# Designing a minibinder for a Thiodiazotropha carrier domain-containing protein

Target sequence: MKGSTDTQFKLELKKMIVDECRLDDFDPQDIKDDEYLAGPEARFGLDSIDMLQVIVTIKNRYGVHIQNDAESREILATINNLADHLRPE

Starting binder: NALERFRREKLPDARERQKEVEAKVKDEEAKKLAKEIYDALVAVLAGDGSPDALIDLLLEGSDSDDPDFLEFAADVREILRGYKQLVEEIRQNQ

Here is the predicted structure of the unmutated complex.
Amino acid sequence: MKGSTDTQFKLELKKMIVDECRLDDFDPQDIKDDEYLAGPEARFGLDSIDMLQVIVTIKNRYGVHIQNDAESREILATINNLADHLRPE
Amino acid sequence: NALERFRREKLPDARERQKEVEAKVKDEEAKKLAKEIYDALVAVLAGDGSPDALIDLLLEGSDSDDPDFLEFAADVREILRGYKQLVEEIRQNQ
């Protein structure tokens, strides 16, 4: 089952992002699955420090390694992208 | 001056941890990376370095299995977070 079809798993990822990026103004449930998390189109816009912290936490919690900057921007573009990377099937 | 105080408080602890990596860690590439990370941190906090360059080094080091290296890297990440927060507070108060 792809991660992007698992609503509870995606909620866990949203909570992780709110916590790790200190997005105190956001309820995790209000993060849309397909909205951009970073870049000029994103409403809360994660910076490079936020992305690093998310990558480290992903390694620690899920055992998944994200090694390069271009790959990380694709994987962390949306909650759906991240969920499918962590659970591709 | 707040930035200078932050630097004076944080860099000695980071240097001590980097030296612990040199003393305790066997992997020569991990020792080299720890030195590079510390030097980049010094540059960032002095206003001479790019936070992105330090972040790239920290990302490279995130795959390490060495607990002493991982503790050093975590300390550097926390210092960088504190620095970002301090710079933003200063900017908002101008």

All structures and outcomes below are computed predictions, and none has been checked by experiment.

## Candidate 1

Do the binder substitutions K19D and K84R weaken binding? No, they are predicted to strengthen it. On helix 4, R84 keeps the lysine's salt bridges to target D47 and D50 and its contact with target I49, and also lies against D47. Arginine's broad charged group probably suits this acidic patch, although D19, with no steady target contact, may contribute. This candidate becomes the parent sequence.

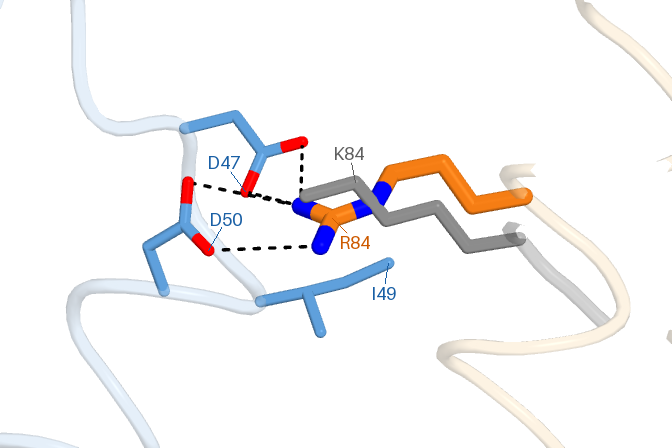
K84R, with the old side chain gray, the new one orange, and target D47, I49 and D50 blue. These views use one predicted model apiece and draw its polar contacts as dashes; the text counts only contacts that most of the models share.

## Candidate 2

Is L59F with E78K a downgrade from the parent sequence? Yes, a predicted downgrade. On helix 3, F59 still meets target L52 and I55, trading Q67 for N68. Reversing the charge at binder position 78 removes a salt bridge to target R22, and binder R81 stops resting against that residue. These losses are a plausible cause, and the parent stays.

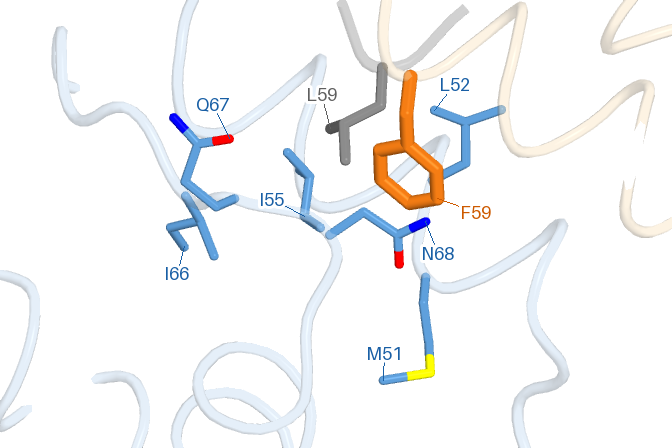
L59F beside target L52, I55, Q67 and N68.

## Candidate 3

What do K35E and Q85D do to the interaction? They tighten it in the model. Position 35, on binder helix 2, has no steady target contact before or after, while D85 on helix 4 now grazes target R22. Extra negative charge near that arginine may help, though so light a contact explains little. Both substitutions carry forward.

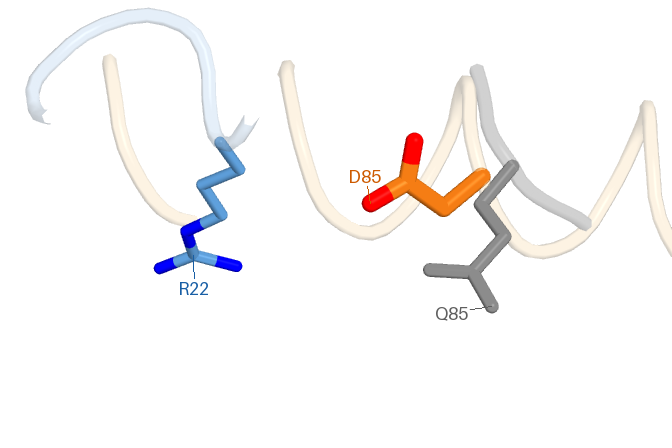
Q85D near target R22.

## Candidate 4

Do S62G, E78R and R84K weaken binding? Yes, predicted binding falls sharply. G62 gains a backbone hydrogen bond to target K59, but R78 loses the bridge to target R22. K84 loses target D50 and sits near the like-charged R22. Poorer charge pairing is a likely cost, and glycine may also destabilize helix 3. None is kept.

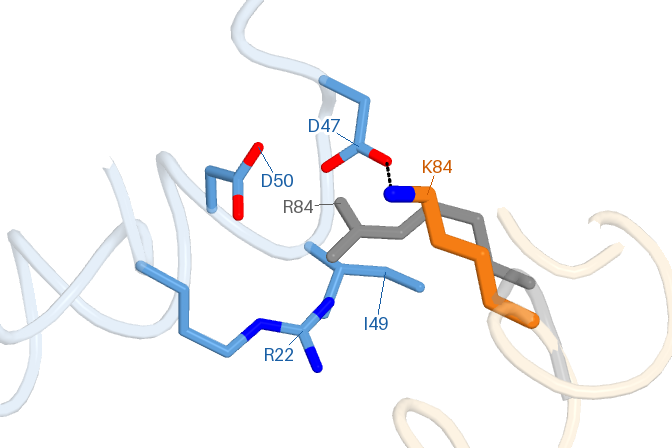
R84K among target R22, D47, I49 and D50.

## Candidate 5

Should L59I with S62W count as a step down? Yes, a large one by prediction. I59 retains target L52 and I55 and adds N68, while W62 presses against target V56 and K59, which serine only brushed. The added contacts do not explain the loss; a branched isoleucine or bulky tryptophan may fit helix 3 poorly. The parent stands.

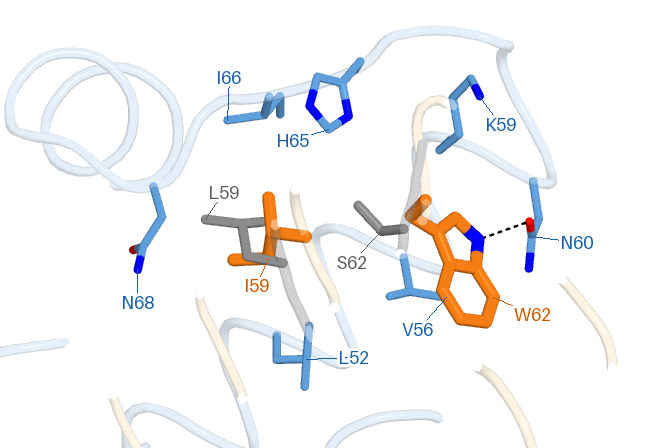
L59I and S62W with target L52, V56, K59 and N68.

## Candidate 6

How do F72Y, E78R and R84K affect the interaction? They are expected to loosen it, and are dropped. Neither ring at binder position 72 steadily meets the target. K84 keeps the bridges to target D47 and D50 but lies near the positive target R22. R78 forfeits its bridge to R22, and a new one from binder D85 apparently fails to compensate.

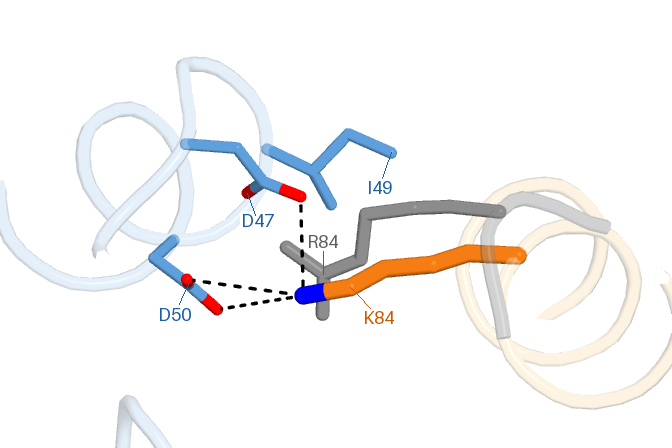
R84K facing target D47, I49 and D50.

## Candidate 7

Is binding weaker with D19E, R84K and Q in place of D at position 85 (D85Q)? Yes, much weaker in the model. Binder position 19 still makes no steady contact. K84 gives up the bridge to target D50, which binder R81 picks up, and Q85 loses the light touch on target R22. Undoing these earlier helix 4 substitutions probably matters most. The parent is unchanged.

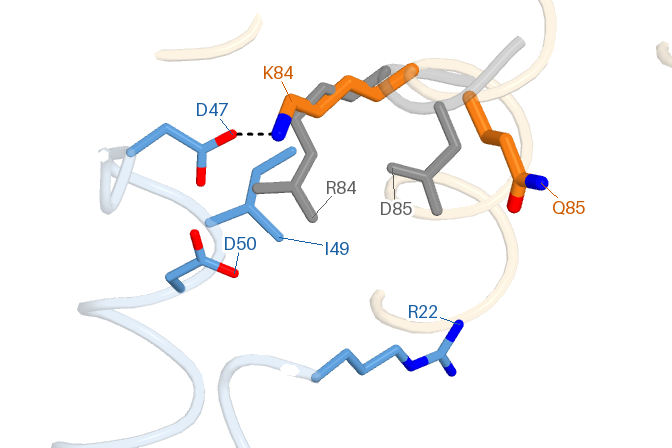
R84K and D85Q with target R22, D47, I49 and D50.

## Candidate 8

Is the D63Y, R77M, R84K candidate a downgrade? Yes, a severe predicted downgrade, and it is discarded. The binder cannot be placed reliably, so its new contacts are unknown. In the parent, R77 lies across target L52 and V56 and hydrogen-bonds to Q53. Methionine would replace that bond poorly, but no single substitution can be blamed.

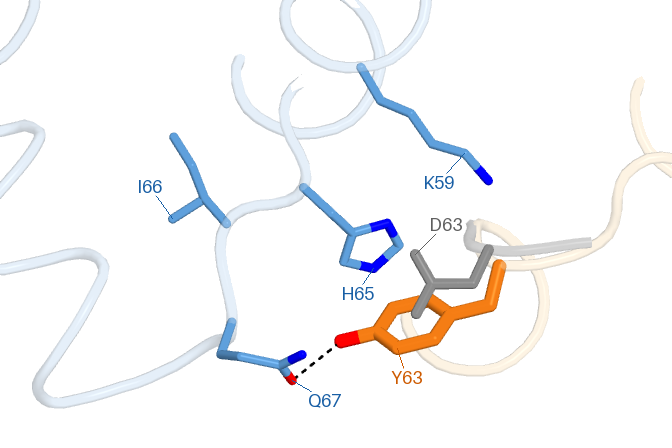
D63Y with target K59, H65, I66 and Q67.

## Candidate 9

What happens to the interaction with L58V, L80Y and R81Q? It is predicted to loosen greatly. V58 shifts from target L52 to I49, Y80 adds a hydrogen bond to target D47, and Q81 adds one to target D50. Meanwhile, binder L59 leaves target I55 and binder R84 leaves target I49. The polar gains seem not to repay the disturbed hydrophobic packing, and the parent remains.

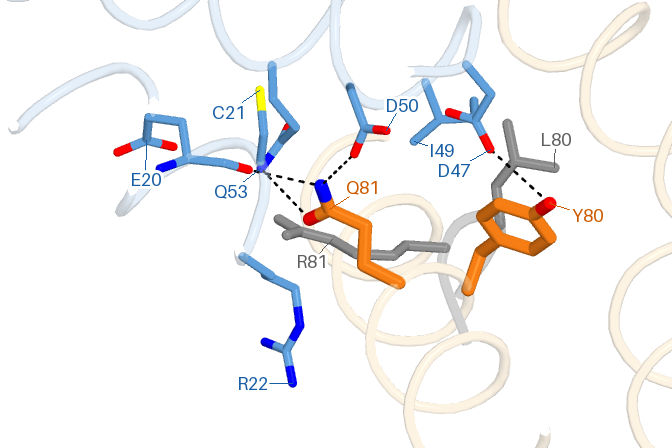
R81Q and L80Y near target E20, R22, D47, I49 and D50.

## Candidate 10

Do I55M, S62D and D63S weaken binding? Yes, computed binding is far weaker. Binder M55 adds target L52 to its contacts with S48 and I49, and D62 forms a salt bridge with target K59. S63 loses a faint contact with K59, and binder L59 parts from target I55. These mixed changes do not account for so large a drop. All are set aside.

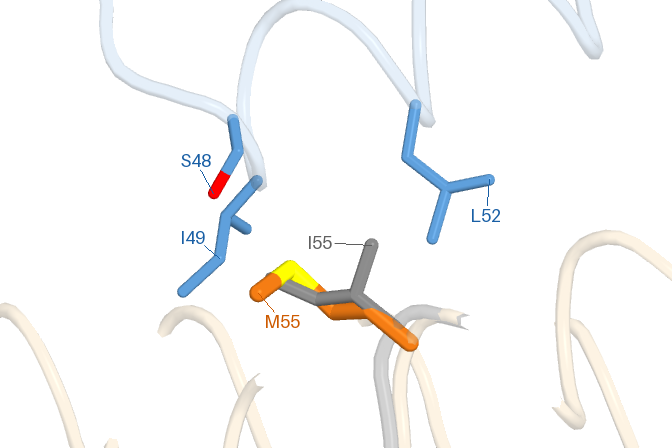
I55M against target S48, I49 and L52.

## Candidate 11

Are L58E, S62T and R84K a step backward? Yes, a long one in the prediction. E58 puts a charge where leucine met the hydrophobic target L52, which is probably costly. K84 loses target D50 and I49, and binder E78 loses its bridge to target R22. New hydrogen bonds from T62 to target K59 and H65 do not rescue the candidate, so the parent stays.

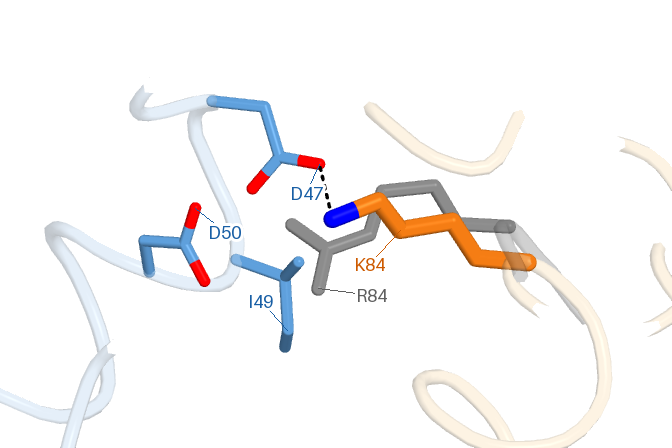
R84K alongside target D47, I49 and D50.

## Candidate 12

What do L59R and R84Y do to the interaction? They loosen it drastically in the model, leaving no trustworthy bound arrangement. The parent's L59 sits against target L52 and I55, an unlikely home for a charge. Tyrosine also cannot reproduce the salt bridges from R84 to target D47 and D50. Either could be responsible, and neither is kept.

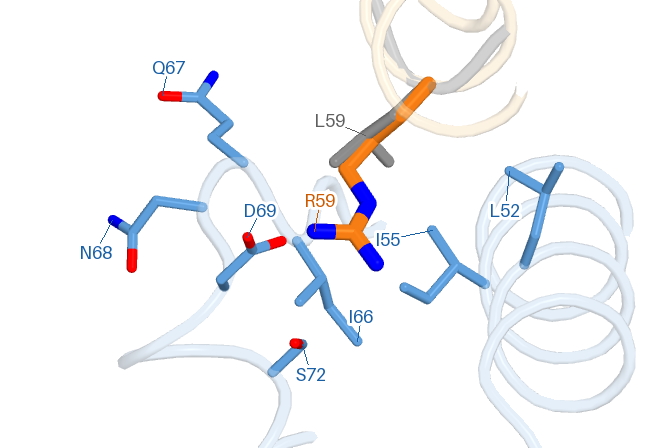
L59R, laid onto the parent's pose, with target L52, I55, Q67 and N68.

## Candidate 13

Do S50P, D63M and L70Y weaken binding? No, predicted binding strengthens. Where D63 only skimmed target K59 and H65, M63 settles against them and V56. Y70 on helix 4 reaches target V56 and hydrogen-bonds to N60, whereas leucine had no steady contact. Better coverage around V56 is the likely benefit, though P50 might stiffen its binder loop without touching the target. All three join the parent sequence.

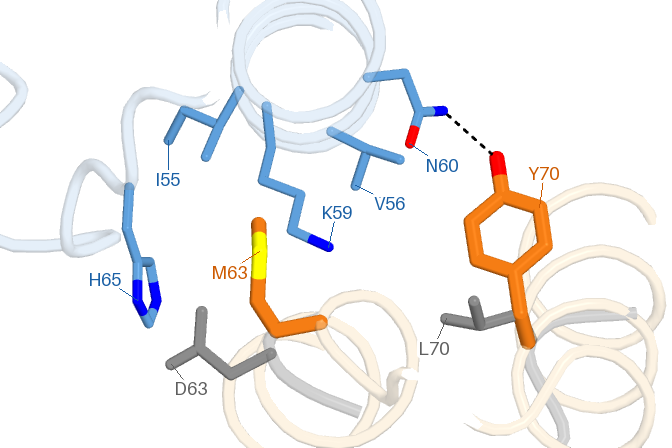
D63M and L70Y around target V56, K59, N60 and H65.

## Candidate 14

Is M63W with R81N a downgrade from this parent? Yes, a major predicted downgrade. W63 hydrogen-bonds to target H65 but abandons V56 and K59. The short N81 loses arginine's hydrogen bond to the target E20 backbone. Binder S62 and Y70 also leave target V56, and binder E78 loses target R22, suggesting disruption across the interface. The parent is retained.

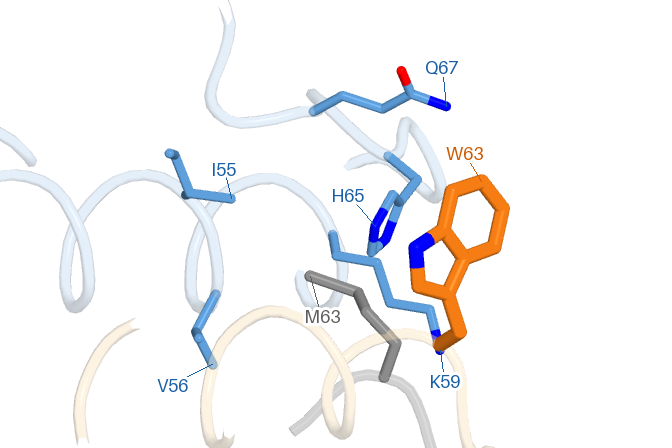
M63W beside target V56, K59 and H65.

## Candidate 15

How do D65N and D85N change the interaction? They are computed to loosen it. N65, in a binder loop, gains a hydrogen bond to target K59, but binder M63 loses target V56 and K59, and binder S62 also leaves V56. N85 no longer grazes target R22. Lost packing or lost negative charge may outweigh the new bond, and neither substitution carries forward.

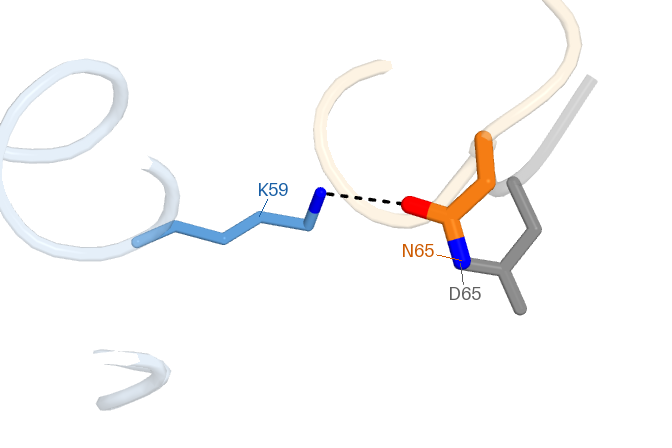
D65N next to target K59.

## Candidate 16

Does binding weaken with L59P, M63S and R81E? Yes, greatly by prediction, and no dependable complex emerges. Proline probably distorts helix 3 where L59 met target L52 and N68. Serine lacks methionine's reach toward target V56, K59 and H65, and glutamate cannot donate arginine's hydrogen bond to the target E20 backbone. These effects cannot be separated, and the parent stands.

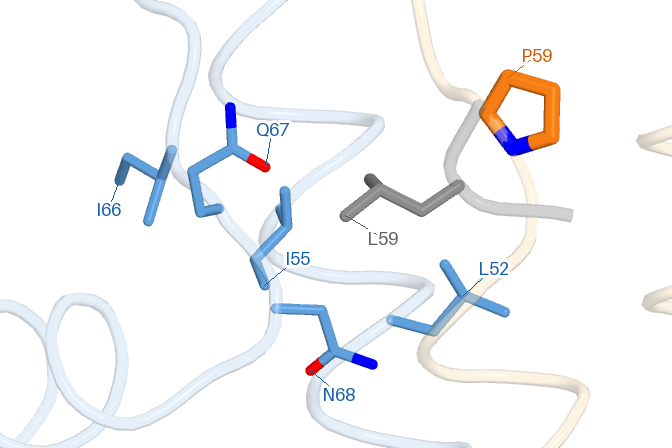
L59P, laid onto the parent's pose, with target L52, I55 and N68.

## Candidate 17

Should L59Q, R77K and L80F be considered a downgrade? Yes, a steep one in the model, with the binder's placement left uncertain. In the parent, L59 and R77 contact target L52, and L80 contacts target I49. A polar glutamine, a slimmer lysine and a larger ring could each upset that fit. None is adopted.

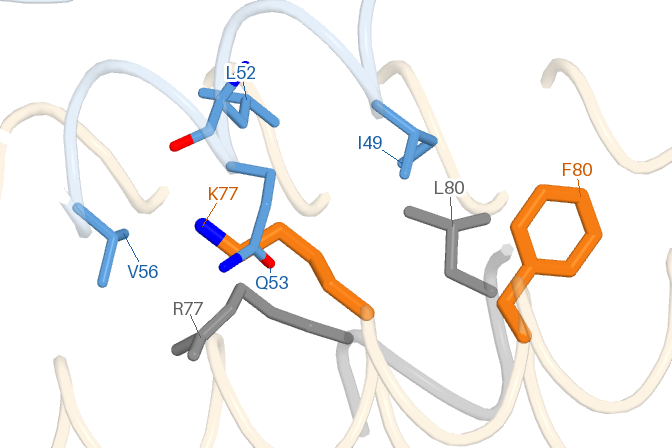
R77K and L80F with target I49, L52, Q53 and V56.

## Candidate 18

What do E4A, R17K and E88R do to the interaction? They are predicted to tighten it. Positions 4 and 17 on binder helix 1 have no steady target contact either way. E88 had none, but R88 on helix 4 forms a salt bridge with target D47. Positive charge beside this acidic patch is the likeliest explanation, although E88R is not tried alone. All three are kept.

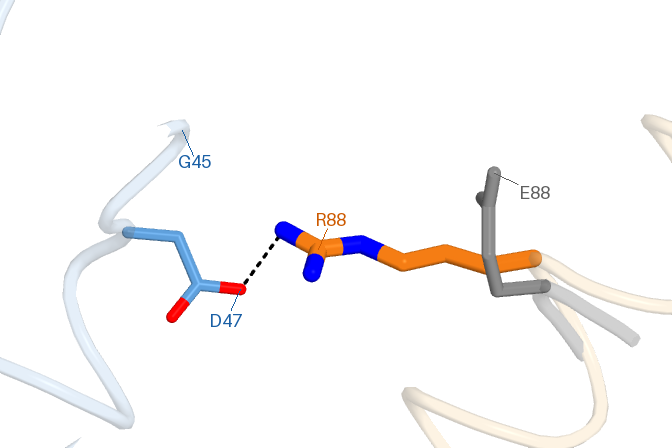
E88R near target G45 and D47.

## What this target wants from a binder

Candidate 18 is the best design overall, with a confidently modelled interface and far better predicted binding than the start.

Final binder: NALARFRREKLPDAREKQDEVEAKVKDEEAKKLAEEIYDALVAVLAGDGPPDALIDLLLEGSMSDDPDFYEFAADVREILRGYRDLVREIRQNQ

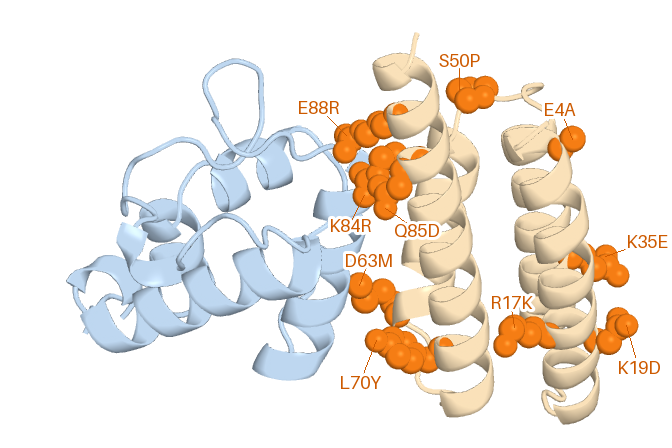
The final complex, with the target pale blue, the binder pale orange and side chains that differ from the start as orange spheres.

The predictions favor an aliphatic center: binder I55, L58 and L59 against target L52, and binder L80 against target I49. Binder R77 lies over target L52 and V56 while bonding to Q53. Alongside, they favor a flexible, nonpolar M63 against target K59 and H65, and an aromatic Y70 that covers target V56 and bonds to N60.

On helix 4, they favor matched charges: arginines at 84 and 88 for the target's D47 and D50 patch, and acids at 78 and 85 near target R22. Binder R81 supplies the reach to bond with the target E20 backbone.

Predicted losses accompany lysine at binder position 84, positive charge at 78, and every replacement tried at 55, 58, 59, 62, 77, 80 and 81. Because substitutions come in groups, these assignments remain inferences. Overall, the predictions argue against putting charge or proline into the hydrophobic center, or trading established packing for a new hydrogen bond.